Engineer: The target is Gp196 from Wphvirus, possibly just one domain of it: MRQQKETSICLICEEFNQDTLTLTKSSNTSDLKLEFVFIRDVKGSRHKRIKYTLLLDKKEENILYDYIDGVNSDNSIRFDDGANDLEISLNNWNRTITLSINSNDIIASQDNKQTILDLLDWRM

The starting binder is an antibody Fv: VH: EVKLVESGGGLVKPGGSLKLSCAASGFTFRRYLMSWVRQTPEKRLEWVVSILIDGETHYLDSVKGRFTVSRDNARNILYLQMTSLRSEDTAMYFCARQSRTTGYDLYDGSVWGAGTSVTVSS VL: DVLMTQTPLSLPVSLGDQASISCRSSQTVLLSNGVNKLDWFLQKPGQSPKLLIYKASNRDSGVPDRFSGSGSGTDFTLKISRVEAEDLGVYYCFQRYAWPFTFGGGTKLEIK

Predicted starting complex, target first:
């Protein structure tokens, strides 16, 4: 019998609540999937949905974990898969996490740090 | 050692079909964005298609609807199914593994195969 | 589409000369985080293209330090401080900022 489990969290951008980041971890691959969705207004009340997806392997997840946990938090970290450029930075003055992908930002409260860390530890 | 080996090229008449293959080794294939890039007889380089790690695809407009990219992560093979071929599709077709940057300073540069030749001629 | 314009199309040099190749994009390839999504490739005769410079100014592993990339936004330059015989071939700039990704028309570096 095959077992397949996923777990995910959704970070909603503080100032632009239409914009989200969903982090999904699958038991089968141990990969972390990051799905960014940005909603932009265009002419005539139409909305444009922009989506970016990035997959991180275990080595990359460990780098992300250590950064979010504060072990190596002095600078930003970056993941670029050749098309999508993701930069993650912590701002301790205003207690935010900024996830910038291809010049589009998700800004979330650092209150989310433990939720992110718990997701990354899922399936230990 | 990273290796990309293209095959499946040849001579075909307009309106015909070909399926290109790219056998990959020396890296974790499923982790990389893969692309087909072509070089025309005039030596122009054209990006043709990319397949992202989640299976999302992006095509050059002039090939959309005629070309289909796919990947087999279990066998480490990238494919390009070409249909309704035109003379302007004549080119050397390269398989390319796109670059990755991880964390602070980890960079893994793009790598191209040697290419497979496609000629579309009456 | 982002149009990439390279100049010159042909660059004859003597060995030991400095060479300079220009690439201009029709719109910015600079991300808000300061990263230019601009790479340089060299295609030597009979070979496939090989990465030289990534993100405008970073040399790929094994690329000699006589190669340097500079520029930002829409204007980029590749310089070779002392041209050697193994540097001959066609140089391409490449943007991966916006779909579709596009190449410059190429610059052929050749002996005078």
């Amino acid at each position: 019998m095959r077992q397949q489990k996923e777990t995910s969290i959704c970070l909603i951008c503080e100032e632009f609540n239409q914009d989200t980041l969903t982090l999904t971890k699958s038991s089968n691959t141990s990969d972390l999937k990051l799905e960014f969705v940005f909603i932009r207004d265009v002419k005539g009340s139409r909305h444009k949905r922009i989506k970016y997806t990035l997959l991180l392997d275990k080595k990359e997840e460990n780098i992300l974990y250590d950064y979010i946990d504060g072990v190596n938090s002095d600078n930003s970290i970056r993941f670029d898969d050749g098309a999508n450029d993701l930069e993650i930075s912590l701002n301790n003055w205003n207690r935010t996490i900024t996830l910038s992908i291809n010049s589009n930002d998700i800004i979330a409260s650092q209150d989310n740090k433990q939720t992110i860390l718990d997701l990354l530890d899922w399936r230990m | 050692e990273v290796k990309l080996v293209e095959s499946g090229g040849g001579l075909v008449k307009p309106g015909g079909s070909l399926k290109l293959s790219c056998a990959a080794s020396g890296f974790t294939f499923r982790r990389y964005l893969m692309s087909w890039v072509r070089q025309t007889p005039e030596k122009r380089l054209e990006w043709v298609v990319s397949i992202l790690i989640d299976g999302e695809t992006h095509y050059l407009d002039s090939v959309k609807g005629r070309f289909t990219v796919s990947r087999d992560n279990a066998r480490n093979i990238l494919y390009l199914q070409m249909t309704s071929l035109r003379s302007e599709d004549t080119a050397m077709y390269f398989c390319a593994r796109q670059s990755r940057t991880t964390g602070y300073d980890l960079y893994d540069g793009s790598v191209w195969g040697a290419g497979t030749s496609v000629t579309v001629s009456s | 589409d982002v149009l990439m314009t390279q100049t010159p199309l042909s660059l004859p040099v003597s060995l030991g000369d400095q060479a300079s190749i220009s690439c201009r994009s029709s719109q910015t390839v600079l991300l808000s985080n300061g990263v230019n999504k601009l790479d340089w490739f060299l295609q030597k005769p009979g070979q496939s293209p090989k990465l030289l410079i990534y993100k405008a100014s970073n040399r790929d592993s094994g690329v000699p330090d006589r190669f340097s990339g500079s520029g930002s936004g829409t204007d980029f330059t590749l310089k070779i401080s002392r041209v050697e015989a193994e540097d001959l071939g066609v140089y391409y700039c490449f943007q991966r900022y916006a779909w579709p990704f596009t190449f410059g028309g190429g610059t052929k570096l050749e002996i005078k």

How does it sit?

Analyst: Every structure and binding effect here is inferred by computation, not observed. Numbering is sequential along each chain. Binder residues carry HC (heavy chain) or LC (light chain), and unprefixed residues are the target's.

HC CDR3 runs along the target strand around R78 and D80, pairing backbone to backbone as far as the loop residue G82. LC K37, LC K55 and LC R96 form salt bridges with D80, while HC L33, LC W99 and LC F101 surround A83. On the flanks, HC CDR1 meets D31, D57 and E60, and LC CDR1 meets D85, E87, N102 and S103.

Engineer: What happens with HC L33I plus LC L31G?

Analyst: The pair is predicted to diminish binding sharply. Originally, HC L33 rests on A83 and LC L31 on D85 and N102, but the mutant has no reliable pose. Isoleucine branches nearer the backbone and glycine removes a side chain, so either could be responsible. The starting design stays.

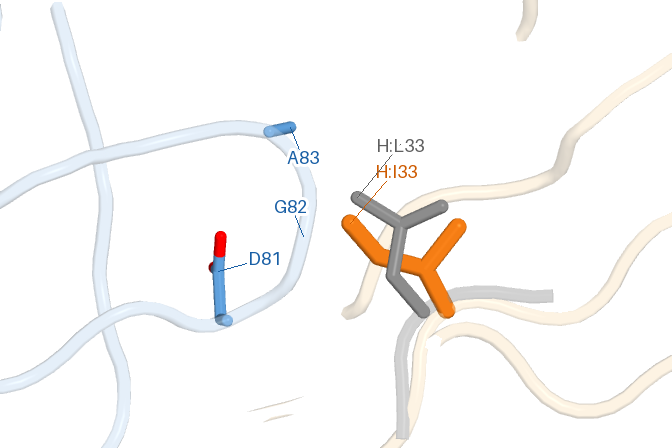
HC L33I near D81, G82 and A83, with the old side chain gray, the new one orange and target residues blue. Throughout, dashed lines are the polar contacts of just the one model drawn; the text follows the consensus of the predictions, so the two can differ.

Engineer: And HC G103N?

Analyst: It is expected to enhance affinity, and becomes the running best. The glycine offers only a backbone hydrogen bond to R78. Asparagine keeps that, hydrogen-bonds to the backbone of S76 and R78, and lies against I77 and R78. HC T102 and HC Y104 also reach I63, although some contacts with E60 and D80 lapse. An amide suits exposed backbone, which may explain the gain.

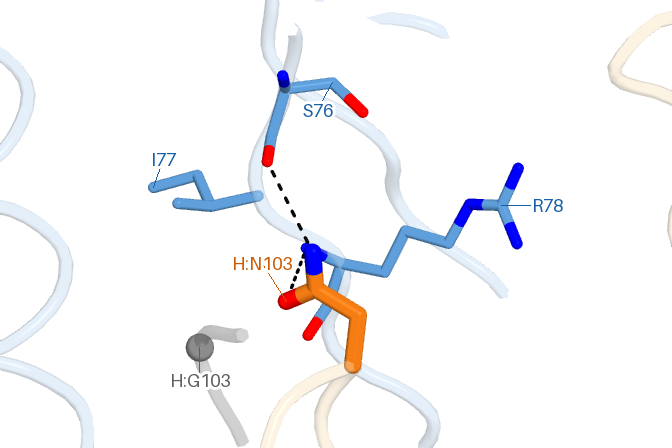
HC G103N beside S76, I77 and R78, with the old binder overlaid on the new pose.

Engineer: What about HC T101S with HC N103G?

Analyst: Predicted binding is essentially unchanged. Serine retains the backbone bond to D80, while glycine gives up the asparagine's bonds and only grazes R78. The contacts don't explain why this costs so little, which cautions against calling asparagine essential. The running best keeps HC T101 and HC N103.

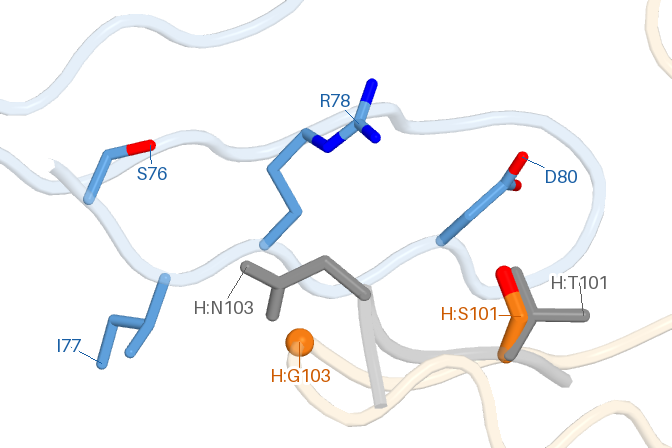
HC N103G and HC T101S with S76, I77, R78 and D80.

Engineer: How does HC R30K fare?

Analyst: Affinity is expected to hold steady. Arginine touches T29 and forms a salt bridge with D31, whereas lysine merely brushes T29. That bridge seems dispensable, but the arginine stays.

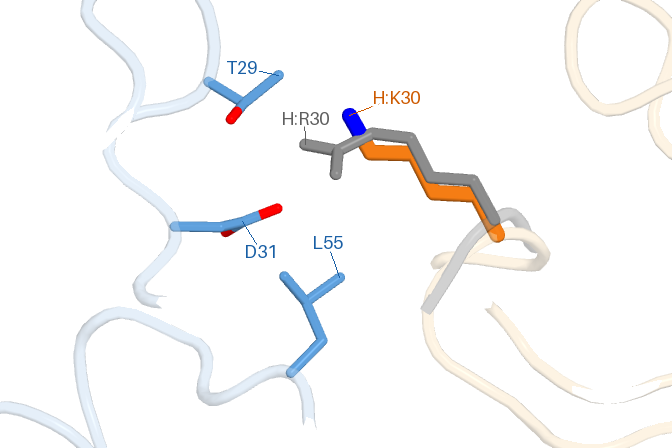
HC R30K near T29, D31 and L55.

Engineer: What do HC T101I and LC N33T do?

Analyst: Together they are predicted to boost binding, and both enter the running best. Isoleucine keeps the backbone bond to D80 and adds side-chain contact with it. On LC, threonine trades the asparagine's hydrogen bonds to D85 and E87 for simple packing against E87. Closer packing may outweigh exposed hydrogen bonds, though neither replacement can be credited alone.

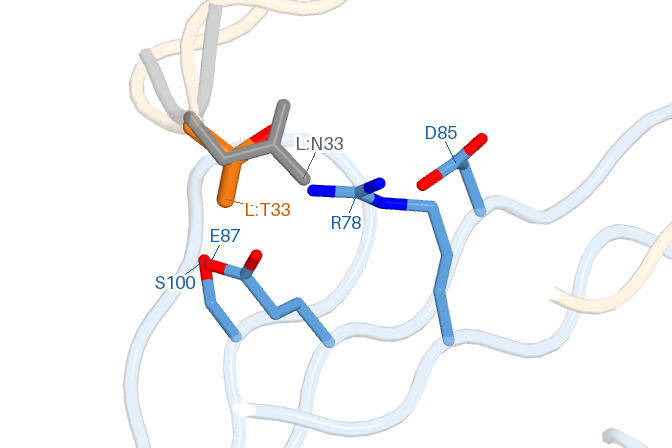
LC N33T among R78, D85, E87 and S100.

Engineer: And HC Y104M?

Analyst: Little change in affinity is expected. Tyrosine lies against I63, D74 and I77 and hydrogen-bonds to N72 and D74, while methionine makes no lasting contact. The contacts don't account for that tolerance. Tyrosine stays.

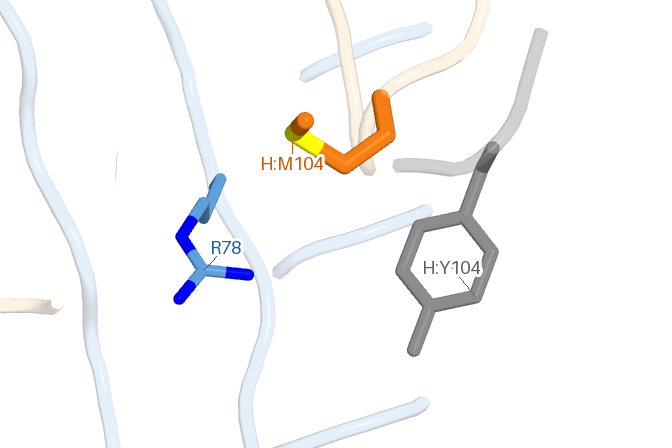
HC Y104M near R78, with the old binder overlaid on the new pose.

Engineer: What about LC F101W?

Analyst: It leaves predicted binding about level. The larger ring extends the phenylalanine's contact with A83 to G82, so there appears to be room for it, but it is not adopted.

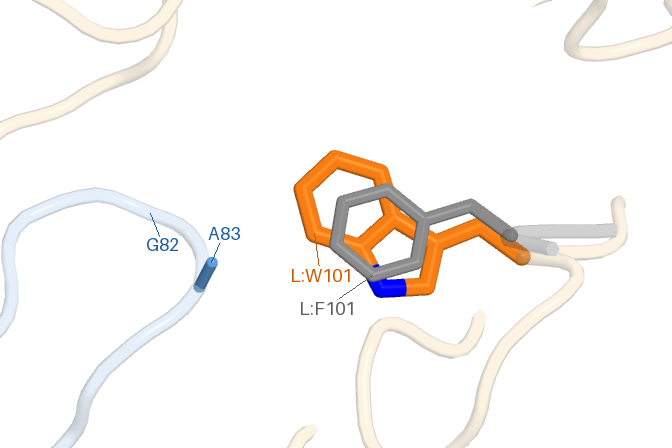
LC F101W beside G82 and A83.

Engineer: How about LC L31V with LC R96G?

Analyst: That mutant is expected to reduce affinity greatly, and is dropped. Leucine rests on D85 and N102, but the shorter valine hardly reaches D85 and S103. Glycine loses the arginine's salt bridge to D80 and its hydrogen bond to the G82 backbone, and LC K55 loses its bridge to D85. Removing a positive charge from this acidic patch is a plausible cause. However, both steep losses so far also shorten LC L31.

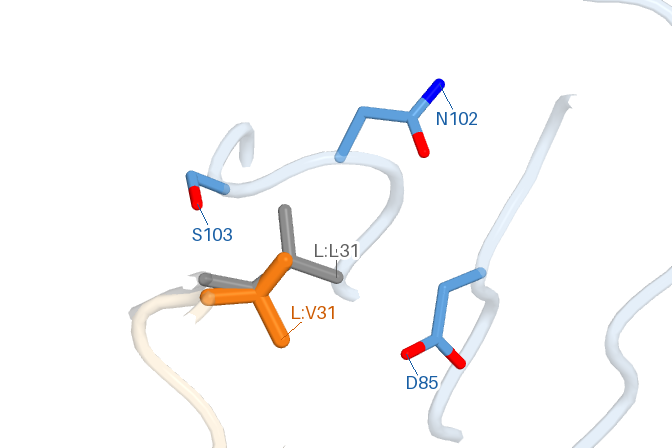
LC L31V with D85, N102 and S103.

Engineer: What does HC L33V do?

Analyst: Binding is predicted to stay much the same. Valine covers A83 as leucine does, and HC L52 joins it there, while LC R96 loses its bond to G82. A smaller, branched side chain evidently fits, which hints that LC L31G is the culprit in the first mutant, though valine is not isoleucine. The running best stands.

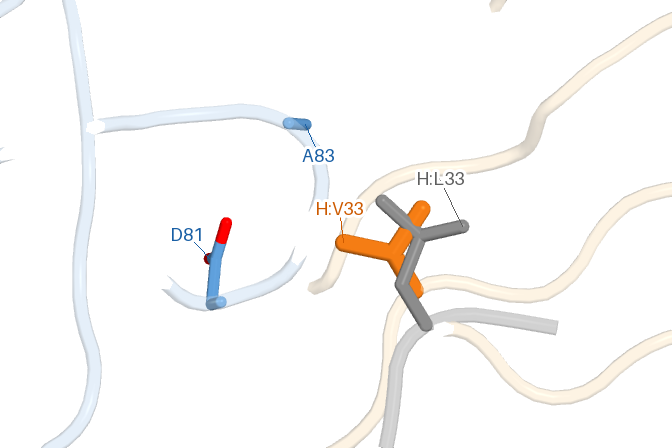
HC L33V next to D81 and A83.

Engineer: What about HC L33P, HC D54E, HC I101S and HC Y104G together?

Analyst: The expected effect on affinity is negligible. Proline touches D81 as well as A83. Glutamate swaps the aspartate's hydrogen bond to T53 for salt bridges with K33 and K51, but approaches the like-charged E35. Serine keeps only the backbone bond to D80, and glycine abandons the tyrosine's contacts. Gains and losses may cancel, and none of these is kept.

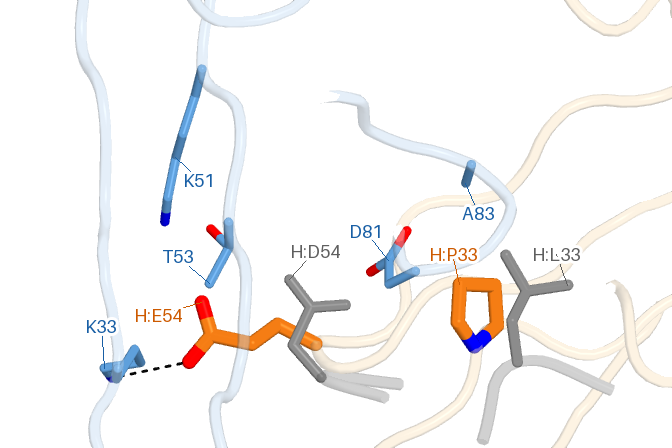
HC D54E and HC L33P with K33, K51, T53, D81 and A83.

Engineer: And HC D54G with LC S32D?

Analyst: This combination is predicted to diminish binding, so it is set aside. Glycine forfeits the aspartate's hydrogen bond and packing with T53. On LC, aspartate preserves the serine's backbone bond and contact with S103, but brings negative charge toward an already acidic surface. Either change could explain the loss.

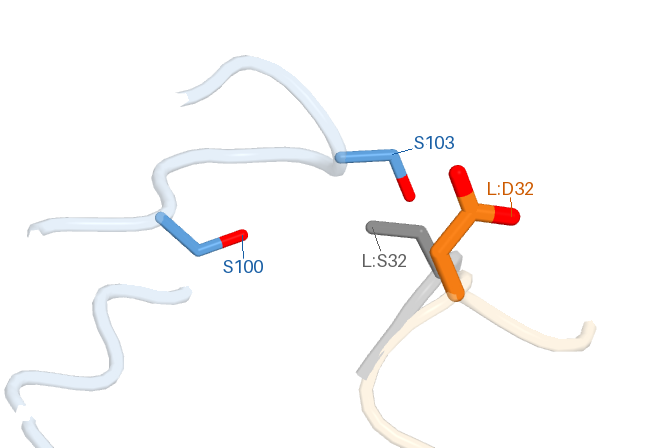
LC S32D near S100 and S103.

Engineer: What comes of HC R31Y, HC L33V, LC S32T and LC F101W?

Analyst: They are expected to enhance affinity, and all join the running best. Tyrosine replaces the arginine's salt bridges to D31 and D57 with a hydrogen bond to D31 and a ring lying against D31, L55 and D57. Valine touches D81 and A83, tryptophan covers G82 and A83, and threonine keeps the serine's contacts with S103. Valine and tryptophan are each neutral alone, so the tyrosine's broader packing is a tempting explanation, but threonine or the combination could matter too.

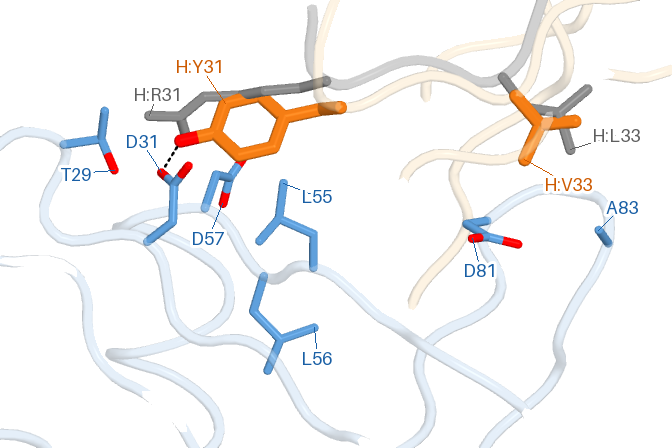
HC R31Y and HC L33V with T29, D31, L55, L56, D57, D81 and A83.

Engineer: How does HC I101F do?

Analyst: No real shift in binding is predicted. Phenylalanine makes the same backbone bond and packing with D80, while nearby HC N103 loses its bond to S76 and gains a backbone pairing with R78. Extra bulk seems to add nothing, and isoleucine stays.

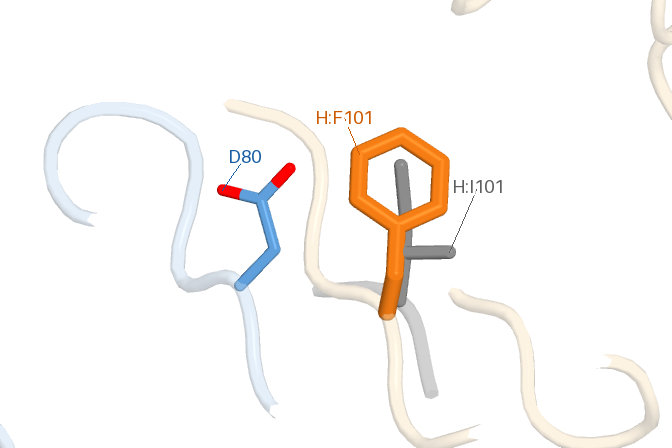
HC I101F against D80.

Engineer: What about HC D54E, HC I101S, LC T33N and LC V35Q?

Analyst: Expected affinity is about the same, and the running best remains. Glutamate again exchanges the T53 hydrogen bond for a bridge to K33, and serine keeps the D80 backbone bond without the packing. Asparagine restores hydrogen bonds to D85 and E87, and glutamine leans on R78 as valine does. The new polar contacts may simply offset what is lost.

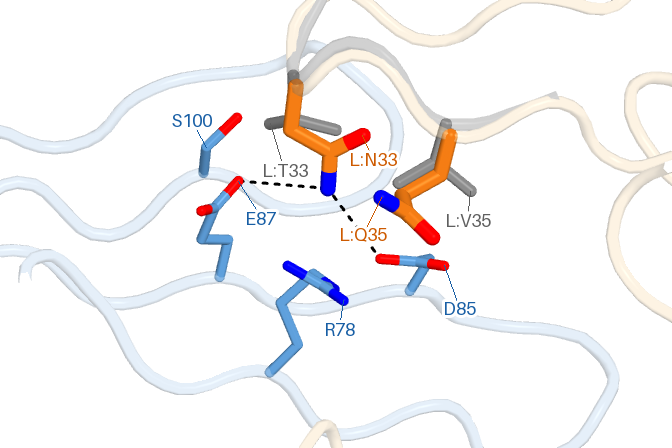
LC T33N and LC V35Q with R78, D85, E87 and S100.

Engineer: Which design is best overall?

Analyst: The one carrying HC R31Y, HC L33V, HC T101I, HC G103N, LC S32T, LC N33T and LC F101W. These replacements are predicted to boost binding greatly over the start, with a confidently modelled interface. Its sequence is: VH: EVKLVESGGGLVKPGGSLKLSCAASGFTFRYYVMSWVRQTPEKRLEWVVSILIDGETHYLDSVKGRFTVSRDNARNILYLQMTSLRSEDTAMYFCARQSRITNYDLYDGSVWGAGTSVTVSS VL: DVLMTQTPLSLPVSLGDQASISCRSSQTVLLTTGVNKLDWFLQKPGQSPKLLIYKASNRDSGVPDRFSGSGSGTDFTLKISRVEAEDLGVYYCFQRYAWPWTFGGGTKLEIK

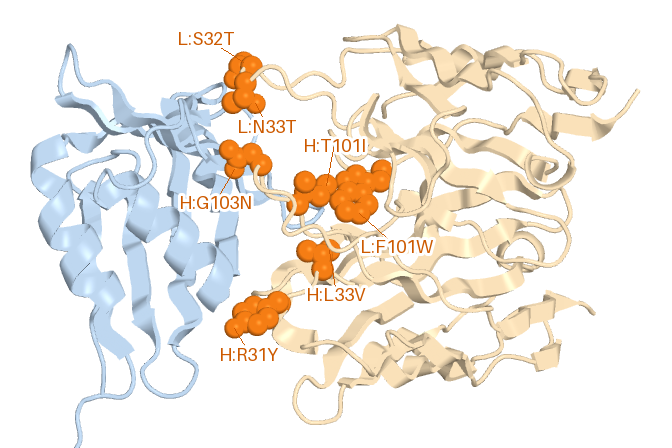
The final complex, with the target pale blue, the binder pale orange and side chains that differ from the start as orange spheres.

Engineer: So what does this target want from a binder?

Analyst: The predictions favor an HC CDR3 backbone paired with the target around D80 and G82, with positive charges from LC K37, LC K55 and LC R96 meeting D80. They favor asparagine at HC 103 against the S76 to R78 backbone, though glycine is tolerated alongside HC T101S. Around A83 they favor nonpolar cover: valine or leucine at HC 33 and an aromatic ring at LC 101. On the flanks, leucine suits LC 31, an acid suits HC 54, and a small neutral side chain suits LC 32. Tyrosine at HC 31 and threonine at LC 33 appear in improved combinations, while HC 30, HC 101 and HC 104 tolerate change.

The changes to avoid are shortening LC L31, removing LC R96, stripping the side chain from HC D54 and placing an acid at LC 32, although each is implicated only as part of a pair.